How does a binder hold a surface that is oily in one place and charged in the next? This site on a metal-sensitive transcriptional repressor poses that problem. Its helices offer leucine and tyrosine side chains that suit nonpolar partners, while acids, bases and exposed loop backbone nearby call for polar ones.

The target sequence is: MKSREHSKEEYDKLIHRLNRIEGQIRGIRGMLEKNAPCPDIIVQTSAVNAALNSFNRELLSGYIRTCVSCGMLRGNDEAVEKLMTALQKTMK

The binder is a nanobody, and it starts as: QVQLQESGGGLVQAGGSLRLSCAASERDLSKYIIGWFRQAPGREREFLAQINWKSGKTYYAESVKDRTTISRDNAKNTVYLEMNNLNADDTGIYFCAAVPREFGVKDWNTFYWGQGTQVTVSS

In silico complex, binder last:
């Protein structure tokens, strides 16, 4: 069978999410430079955290989907352990 | 970029055995897991067996593990599937596939599949 073109689309989606997050971080930097109130800055950093968590969920979803379709998780203890470690760090 | 070529398919009598070969173009397969799958017409592709090239560790689908062996030949960059006591339900196209043990987003849904080899079991 042939490789699917969907990996390029999913890659581009993830890059677009990072581009948005990068813009949000630049916005926060601008707030600091303009001496914005600290609570307003904290709200914006919370929004960046939520965006990063959403990005992590997309990464995890795609990784799991790929592992399931090849049967790889059933016999790949190393991949499972790395996945569990990443999940634990994300859940903090 | 791994290119895979299956061979060894054909017509087999019920109760007989098959031995399929999967030759890989990649010189260094140490980062890959190589697996065998099969697909009967109108059915989903079914996992059969896999081998971690580096460690040699194998894993088998429960439905076939008592009569199936996967092995490798490092010198020939080839993975083999042997299956005994064949019956009509074993008829289908047999595929090998390679996936990296560790993979990134660019590898999602980008398995390296062979073109497949037909196995037909007759009574």
């Amino acid at each position: 069978m042939k490789s699917r073109e969907h990996s390029k689309e999913e890659y581009d989606k993830l890059i677009h999410r990072l581009n948005r997050i990068e813009g949000q971080i630049r916005g926060i930097r601008g707030m600091l430079e303009k001496n914005a109130p600290c609570p307003d800055i904290i709200v914006q950093t919370s929004a960046v955290n939520a965006a990063l968590n959403s990005f992590n969920r997309e990464l995890l979803s795609g990784y799991i989907r790929t592992c399931v379709s090849c049967g790889m998780l059933r016999g790949n203890d190393e991949a499972v352990e790395k996945l569990m470690t990443a999940l634990q760090k994300t859940m903090k | 970029q791994v290119q895979l070529q299956e061979s060894g398919g054909g017509l087999v009598q019920a109760g007989g055995s098959l031995r399929l070969s999967c030759a890989a173009s990649e010189r260094d397969l140490s980062k890959y897991i190589i697996g065998w799958f099969r697909q009967a017409p109108g059915r989903e592709r079914e996992f059969l067996a896999q081998i971690n090239w580096k460690s040699g560790k194998t894993y088998y689908a429960e439905s076939v593990k008592d009569r199936t062996t996967i092995s490798r030949d490092n010198a020939k960059n080839t993975v083999y599937l042997e299956m005994n006591n064949l019956n009509a339900d074993d008829t289908g196209i047999y595929f090998c596939a390679a996936v990296p043990r560790e993979f990134g987003v660019k590898d999602w849904n980008t398995f390296y599949w062979g073109q497949g080899t037909q196995v037909t079991v007759s009574s």

Residues are numbered sequentially along each chain, not by an antibody scheme. All structures and binding effects here are computed predictions, with no laboratory measurement behind them.

At the start, the binder's third recognition loop, CDR3, makes most of the contacts, including F103, V105 and W108 against the target's helices. Each step swaps binder residues in the parent sequence, meaning the best design up to that point, and is judged against it.

## Step 1: position 103

Q: Does swapping F to P at position 103 leave binding unchanged?

A: Yes, predicted binding is about the same, and the parent sequence stays. This CDR3 phenylalanine lies against the target's Y63, T66 and C67, while proline reaches only Y63. The binder's W108 gains a hydrogen bond to the target's E10, which may offset the loss.

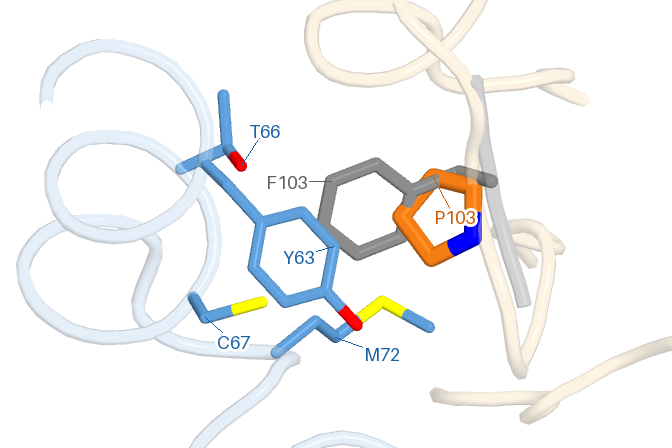
F to P at position 103 near the target's Y63, T66 and C67, with the old side chain gray, the new one orange and target residues blue. Throughout, dashed lines are the polar contacts of just the one model drawn; the text follows the consensus of the predictions, so the two can differ.

## Step 2: positions 108 and 109

Q: In CDR3, do W to F at position 108 and N to D at position 109 help or hurt?

A: They help, by prediction, and this becomes the parent sequence. Phenylalanine keeps the target's G62 and Y63 but gives up tryptophan's reach to E10, L14 and L59. Where asparagine only grazes the target, aspartate forms a salt bridge with R65 and backbone hydrogen bonds to S3 and T66. The charge pairing is a plausible cause, though neither swap is tested alone.

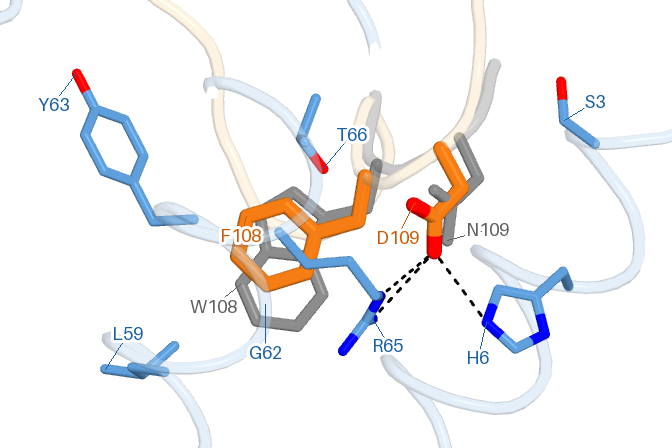
W to F at position 108 and N to D at position 109, with the target's G62, Y63, R65 and T66.

## Step 3: positions 101 and 108

Q: What is the binding outcome of R to M at position 101 with F to I at position 108?

A: A large predicted reduction, so both swaps are dropped. The variant cannot be placed reliably on the target. Methionine has no charge to replace arginine's salt bridge with the target's E78, and isoleucine has no flat ring to lay against G62 and Y63. Either CDR3 change could be responsible.

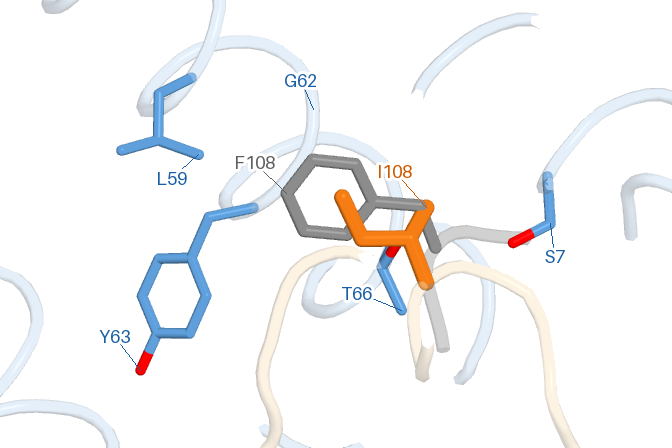
F to I at position 108, with the target's L59, G62 and Y63.

## Step 4: positions 97 and 111

Q: Consider A to Y at position 97 with F to A at position 111. Is it worth it?

A: Not for binding: no change is expected, and the parent sequence stands. Within CDR3, position 111 trades the target's C70 for M1, while the new tyrosine brushes C70 from a position that had no steady contact. The changes may cancel, or both may matter little.

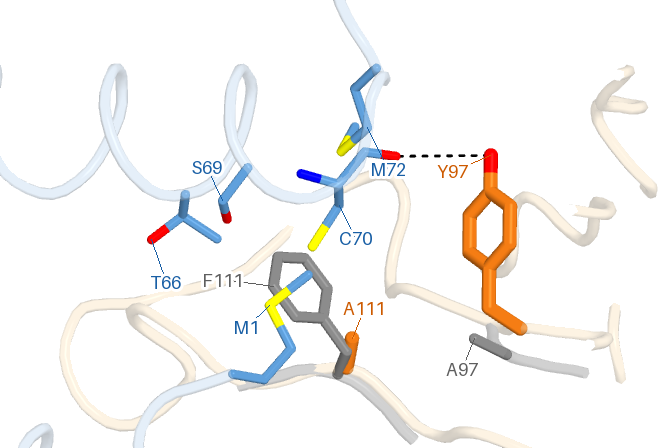
A to Y at position 97 and F to A at position 111, near the target's M1 and C70.

## Step 5: position 110

Q: Does the variant with T to I at position 110 gain or lose affinity?

A: Neither; predicted affinity is about level, and the swap is not kept. This CDR3 threonine skims the target's S3, R4 and S7, and isoleucine rests more fully against R4 and S7. A nonpolar side chain probably earns little among such polar neighbours.

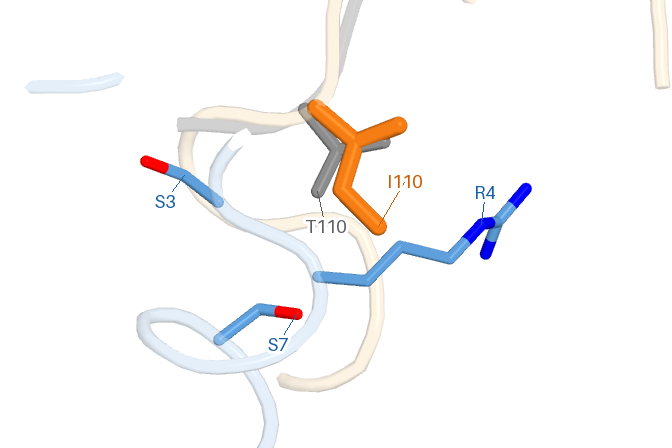
T to I at position 110, beside the target's S3, R4 and S7.

## Step 6: positions 59 and 110

Q: Is the variant with Y to K at position 59 and T to I at position 110 predicted to bind more strongly?

A: No, it appears to bind far more weakly, has no dependable modelled position, and is set aside. Since the isoleucine alone is neutral, suspicion falls on position 59 in CDR2. Its tyrosine lies against the target's R74, and lysine would replace that ring with a positive charge beside another.

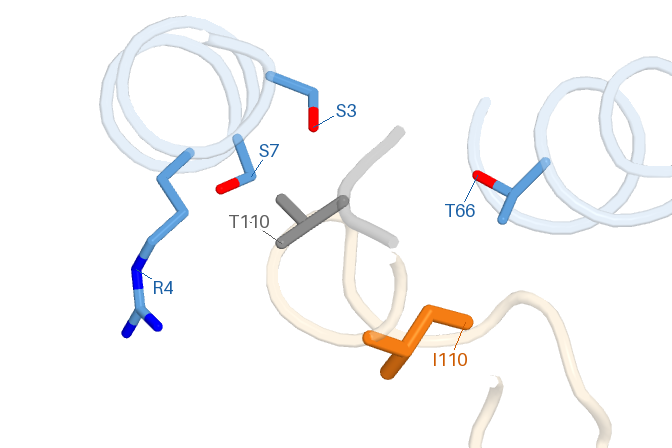
T to I at position 110, with the variant laid onto the earlier design's pose near the target's S3, R4 and S7.

## Step 7: position 105

Q: Does swapping V to P at position 105 leave binding unchanged?

A: No, predicted binding goes up, giving a new parent sequence. Proline keeps valine's nonpolar contacts with the target's Y11 and L14 and adds L59. Elsewhere, the binder's D107 gains a salt bridge with the target's R4. Proline restricts the backbone, so it may also hold CDR3 in a useful shape.

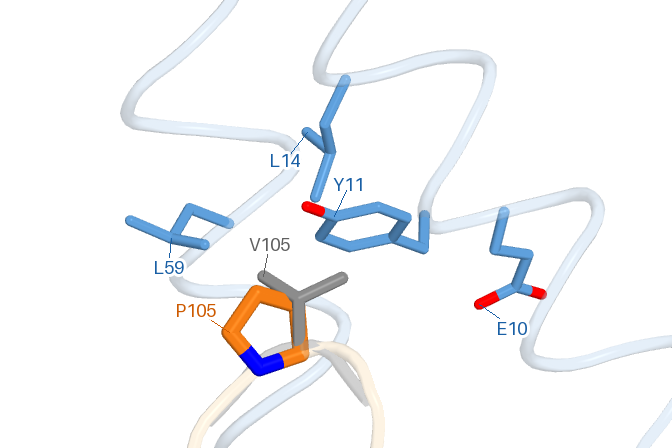
V to P at position 105, with the target's Y11, L14 and L59.

## Step 8: positions 108 and 109

Q: Do F to W at position 108 and D to N at position 109 help or hurt?

A: They are predicted to hurt, and the parent sequence holds. Tryptophan adds the target's L14 but loses a backbone hydrogen bond to S7. Asparagine keeps only the target's K2, losing the R65 salt bridge and the bond to T66. This reversal of step 2 supports the F108 and D109 pair without separating their contributions.

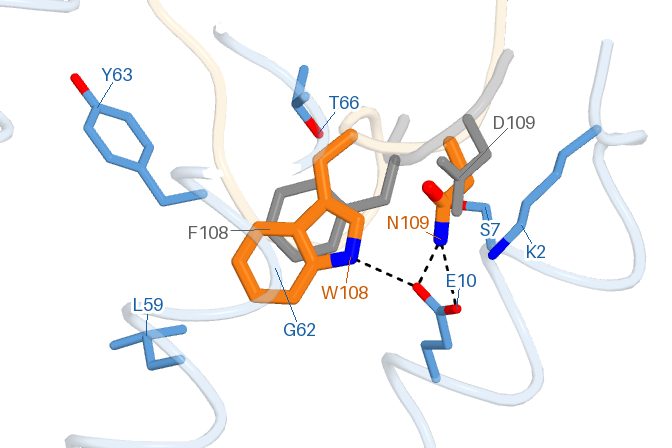
F to W at position 108 and D to N at position 109, with the target's K2, L59, Y63 and T66.

## Step 9: positions 102 and 111

Q: What is the binding outcome of E to D at position 102 with F to E at position 111?

A: A large predicted improvement, and both CDR3 swaps enter the parent sequence. Glutamate at 102 has no steady partner in the previous design, whereas the shorter aspartate pairs with the target's K82. Position 111 leaves the target's C70 to lie along R4, bonding backbone to backbone. The whole binder shifts, and its N52 gains a hydrogen bond to the target's E78, so the benefit may be spread widely.

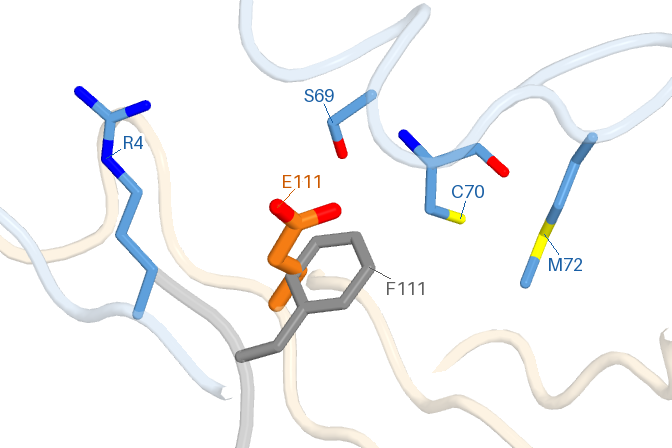
F to E at position 111, with the target's R4, S69 and C70.

## Step 10: position 111

Q: Is E to L at position 111 worth making?

A: Probably not; binding is predicted to fall steeply, and glutamate stays. Leucine abandons the target's R4 for C70, the pose moves, and the binder's N52 loses the target's E78. Any residue has a backbone, but an acidic side chain near arginine may be what positions this one to bond with R4.

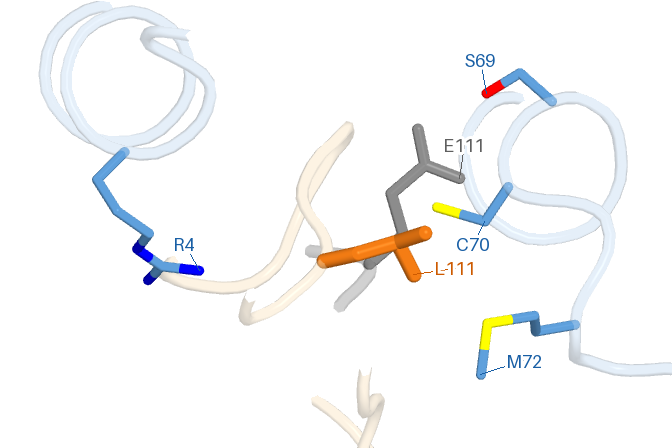
E to L at position 111, with the target's R4 and C70.

## Step 11: position 110

Q: Does T to N at position 110 gain or lose affinity?

A: It loses a great deal in the prediction and is discarded. Threonine makes only glancing contact, while asparagine meets the target's E5 and hydrogen-bonds to the H6 backbone. However, the binder's N52 and K57 lose the target's E78 and D77. Perhaps the local gain pulls the distant CDR2 out of line.

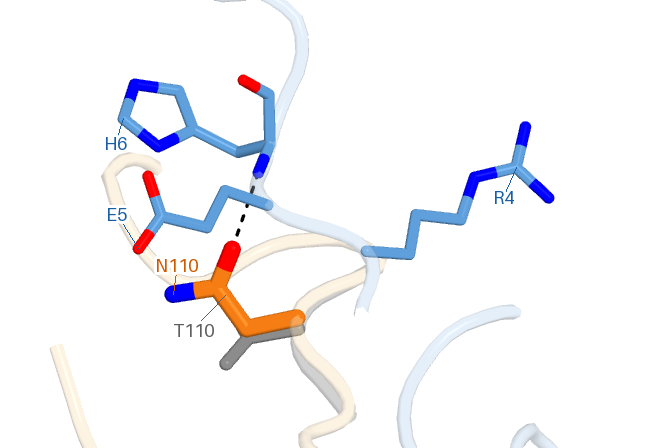
T to N at position 110, beside the target's R4, E5 and H6.

## Step 12: positions 100 and 101

Q: Is the variant with P to N at position 100 and R to Q at position 101 predicted to bind more strongly?

A: No, it appears to bind much more weakly, so the parent sequence remains. The original CDR3 residues both make backbone hydrogen bonds to the target's N76; proline also touches T66, and arginine forms a salt bridge with E78. Asparagine finds no steady partner, glutamine only skims the surface, and the binder shifts. Lost rigidity and lost charge could both contribute.

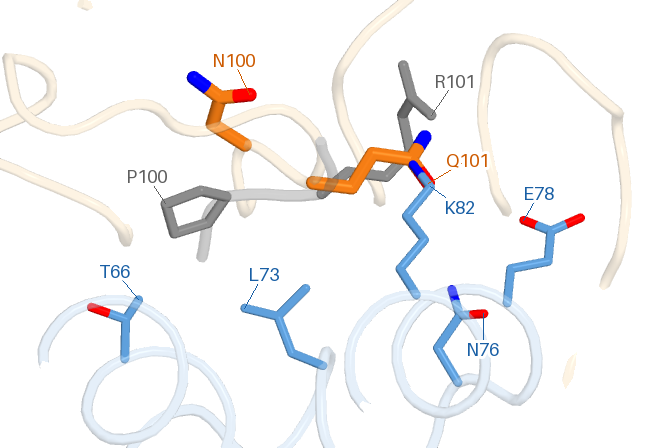
P to N at position 100 and R to Q at position 101, with the target's T66, N76 and E78.

## Step 13: positions 105 and 112

Q: Do P to Y at position 105 and Y to K at position 112 leave binding unchanged?

A: No, predicted binding goes down sharply, and neither is kept. Tyrosine at 105 adds the target's H6 and L59 to Y11 and L14, but the binder's K106 loses its backbone bond to H6. At the end of CDR3, position 112 trades the target's E5 for a hydrogen bond to S3. The wider contact at 105 apparently cannot repay such losses.

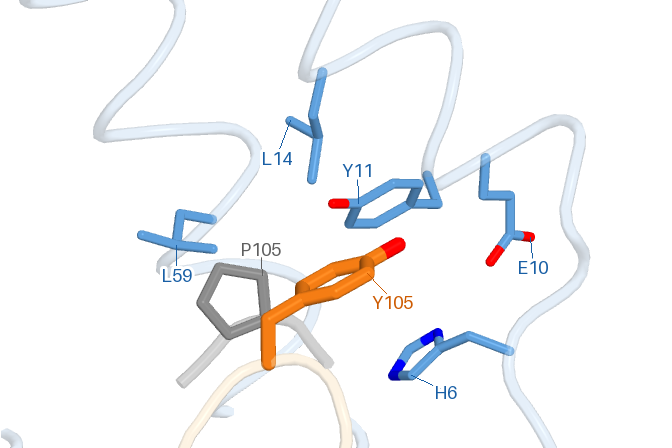
P to Y at position 105, with the target's H6, Y11, L14 and L59.

## Step 14: positions 111 and 112

Q: Do E to N at position 111 and Y to F at position 112 help or hurt?

A: They hurt badly in the model and are left behind. Asparagine hydrogen-bonds to the target's S69 instead of R4. Phenylalanine, lacking tyrosine's hydroxyl, loses the hydrogen bond and packing with E5. The pose shifts, plausibly because both holds on the target's N-terminal loop are gone.

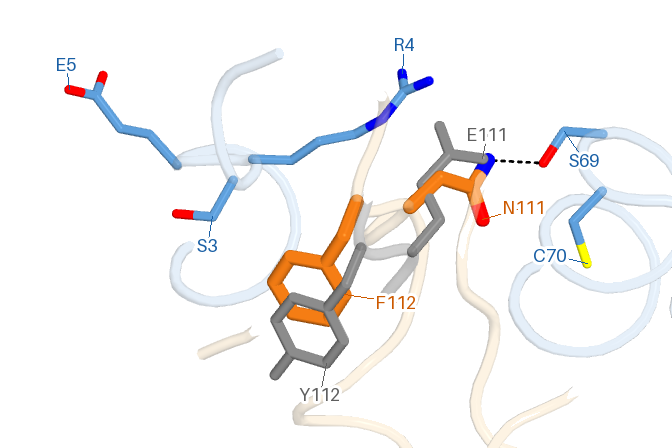
E to N at position 111 and Y to F at position 112, with the target's R4, E5 and S69.

## Step 15: position 103

Q: What is the binding outcome of F to W at position 103?

A: A large predicted reduction, so phenylalanine stays. Tryptophan keeps the target's Y63, T66 and C67, adds L73 and hydrogen-bonds to the Y63 backbone. Yet the binder's P100 loses the target's T66, and its N52 and R101 lose contacts with E78. Since the smaller proline is tolerated in step 1, on an earlier parent, excess bulk is a reasonable guess.

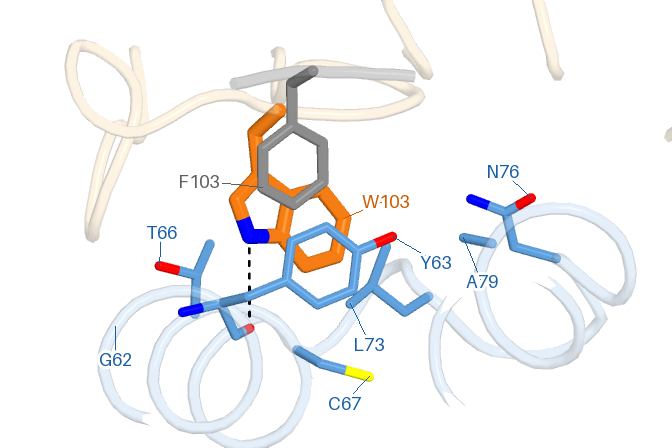
F to W at position 103, with the target's Y63, T66, C67 and L73.

## Step 16: positions 108 and 112

Q: Take F to Y at position 108 with Y to F at position 112. Is that worth it?

A: Probably not; a large fall in binding is predicted, and the parent sequence stands. Tyrosine at 108 hydrogen-bonds to the backbone of the target's L59 and Y63, but its own backbone bond moves from H6 to S7. Phenylalanine at 112 again loses the target's E5. Either swap may loosen the hold on the N-terminal loop.

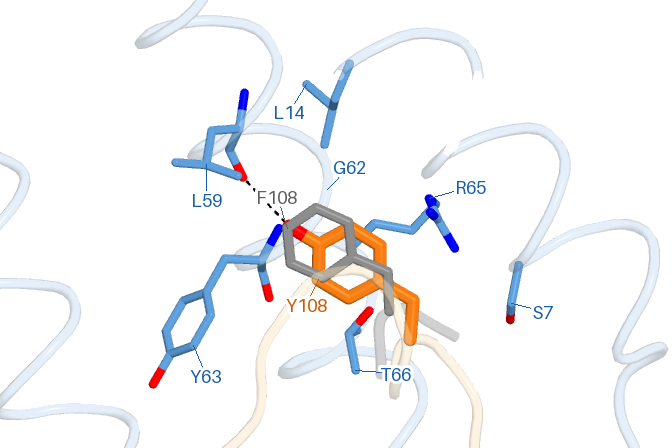
F to Y at position 108, with the target's S7, L59, G62 and Y63.

## Step 17: positions 52 and 111

Q: Does the variant with N to D at position 52 and E to Y at position 111 gain or lose affinity?

A: It is predicted to lose heavily and is not adopted. In CDR2, aspartate loses asparagine's hydrogen bond to the target's E78, as expected of like charges. Tyrosine leaves the target's R4 for M1 and C70, and the pose shifts. The two effects cannot be separated here.

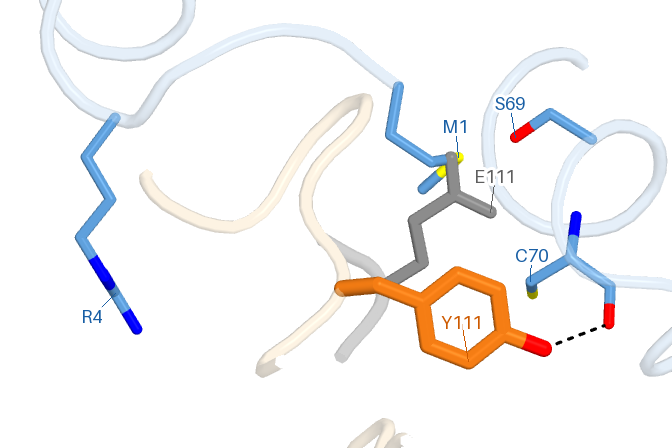
E to Y at position 111, with the target's M1, R4 and C70.

## What this target wants

The best design comes from step 9. It carries D102, P105, F108, D109 and E111, has a confidently modelled interface, and is predicted to bind far better than the start.

Its sequence is: QVQLQESGGGLVQAGGSLRLSCAASERDLSKYIIGWFRQAPGREREFLAQINWKSGKTYYAESVKDRTTISRDNAKNTVYLEMNNLNADDTGIYFCAAVPRDFGPKDFDTEYWGQGTQVTVSS

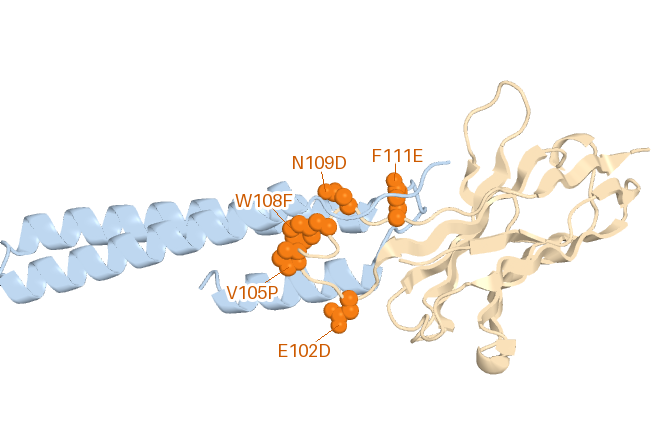
The whole final complex, with the target pale blue, the binder pale orange and side chains that differ from the start as orange spheres.

The predictions favor a CDR3 with moderately sized nonpolar side chains against the target's helices: F103 at Y63, T66 and C67, P105 at Y11 and L14, and F108 at L59, G62 and Y63. Around these they favor complementary charges, with the binder's R101, D102 and D109 facing the target's E78, K82 and R65, although none is tested alone.

They also favor holding the target's loops. The binder's E111 and Y112 meet R4 and E5, and its P100 meets N76. In CDR2, K57 and Y59 engage the target's D77 and R74, while N52 bonds to the nearby helical E78.

The changes to avoid, by these predictions, are leucine at binder position 111, tryptophan at 103, asparagine at 110 and probably lysine at 59. Variants replacing R101 or Y112 also fare poorly, though always with a second swap. Above all, the predictions favor preserving the whole network, since new contacts at one position often come with losses elsewhere.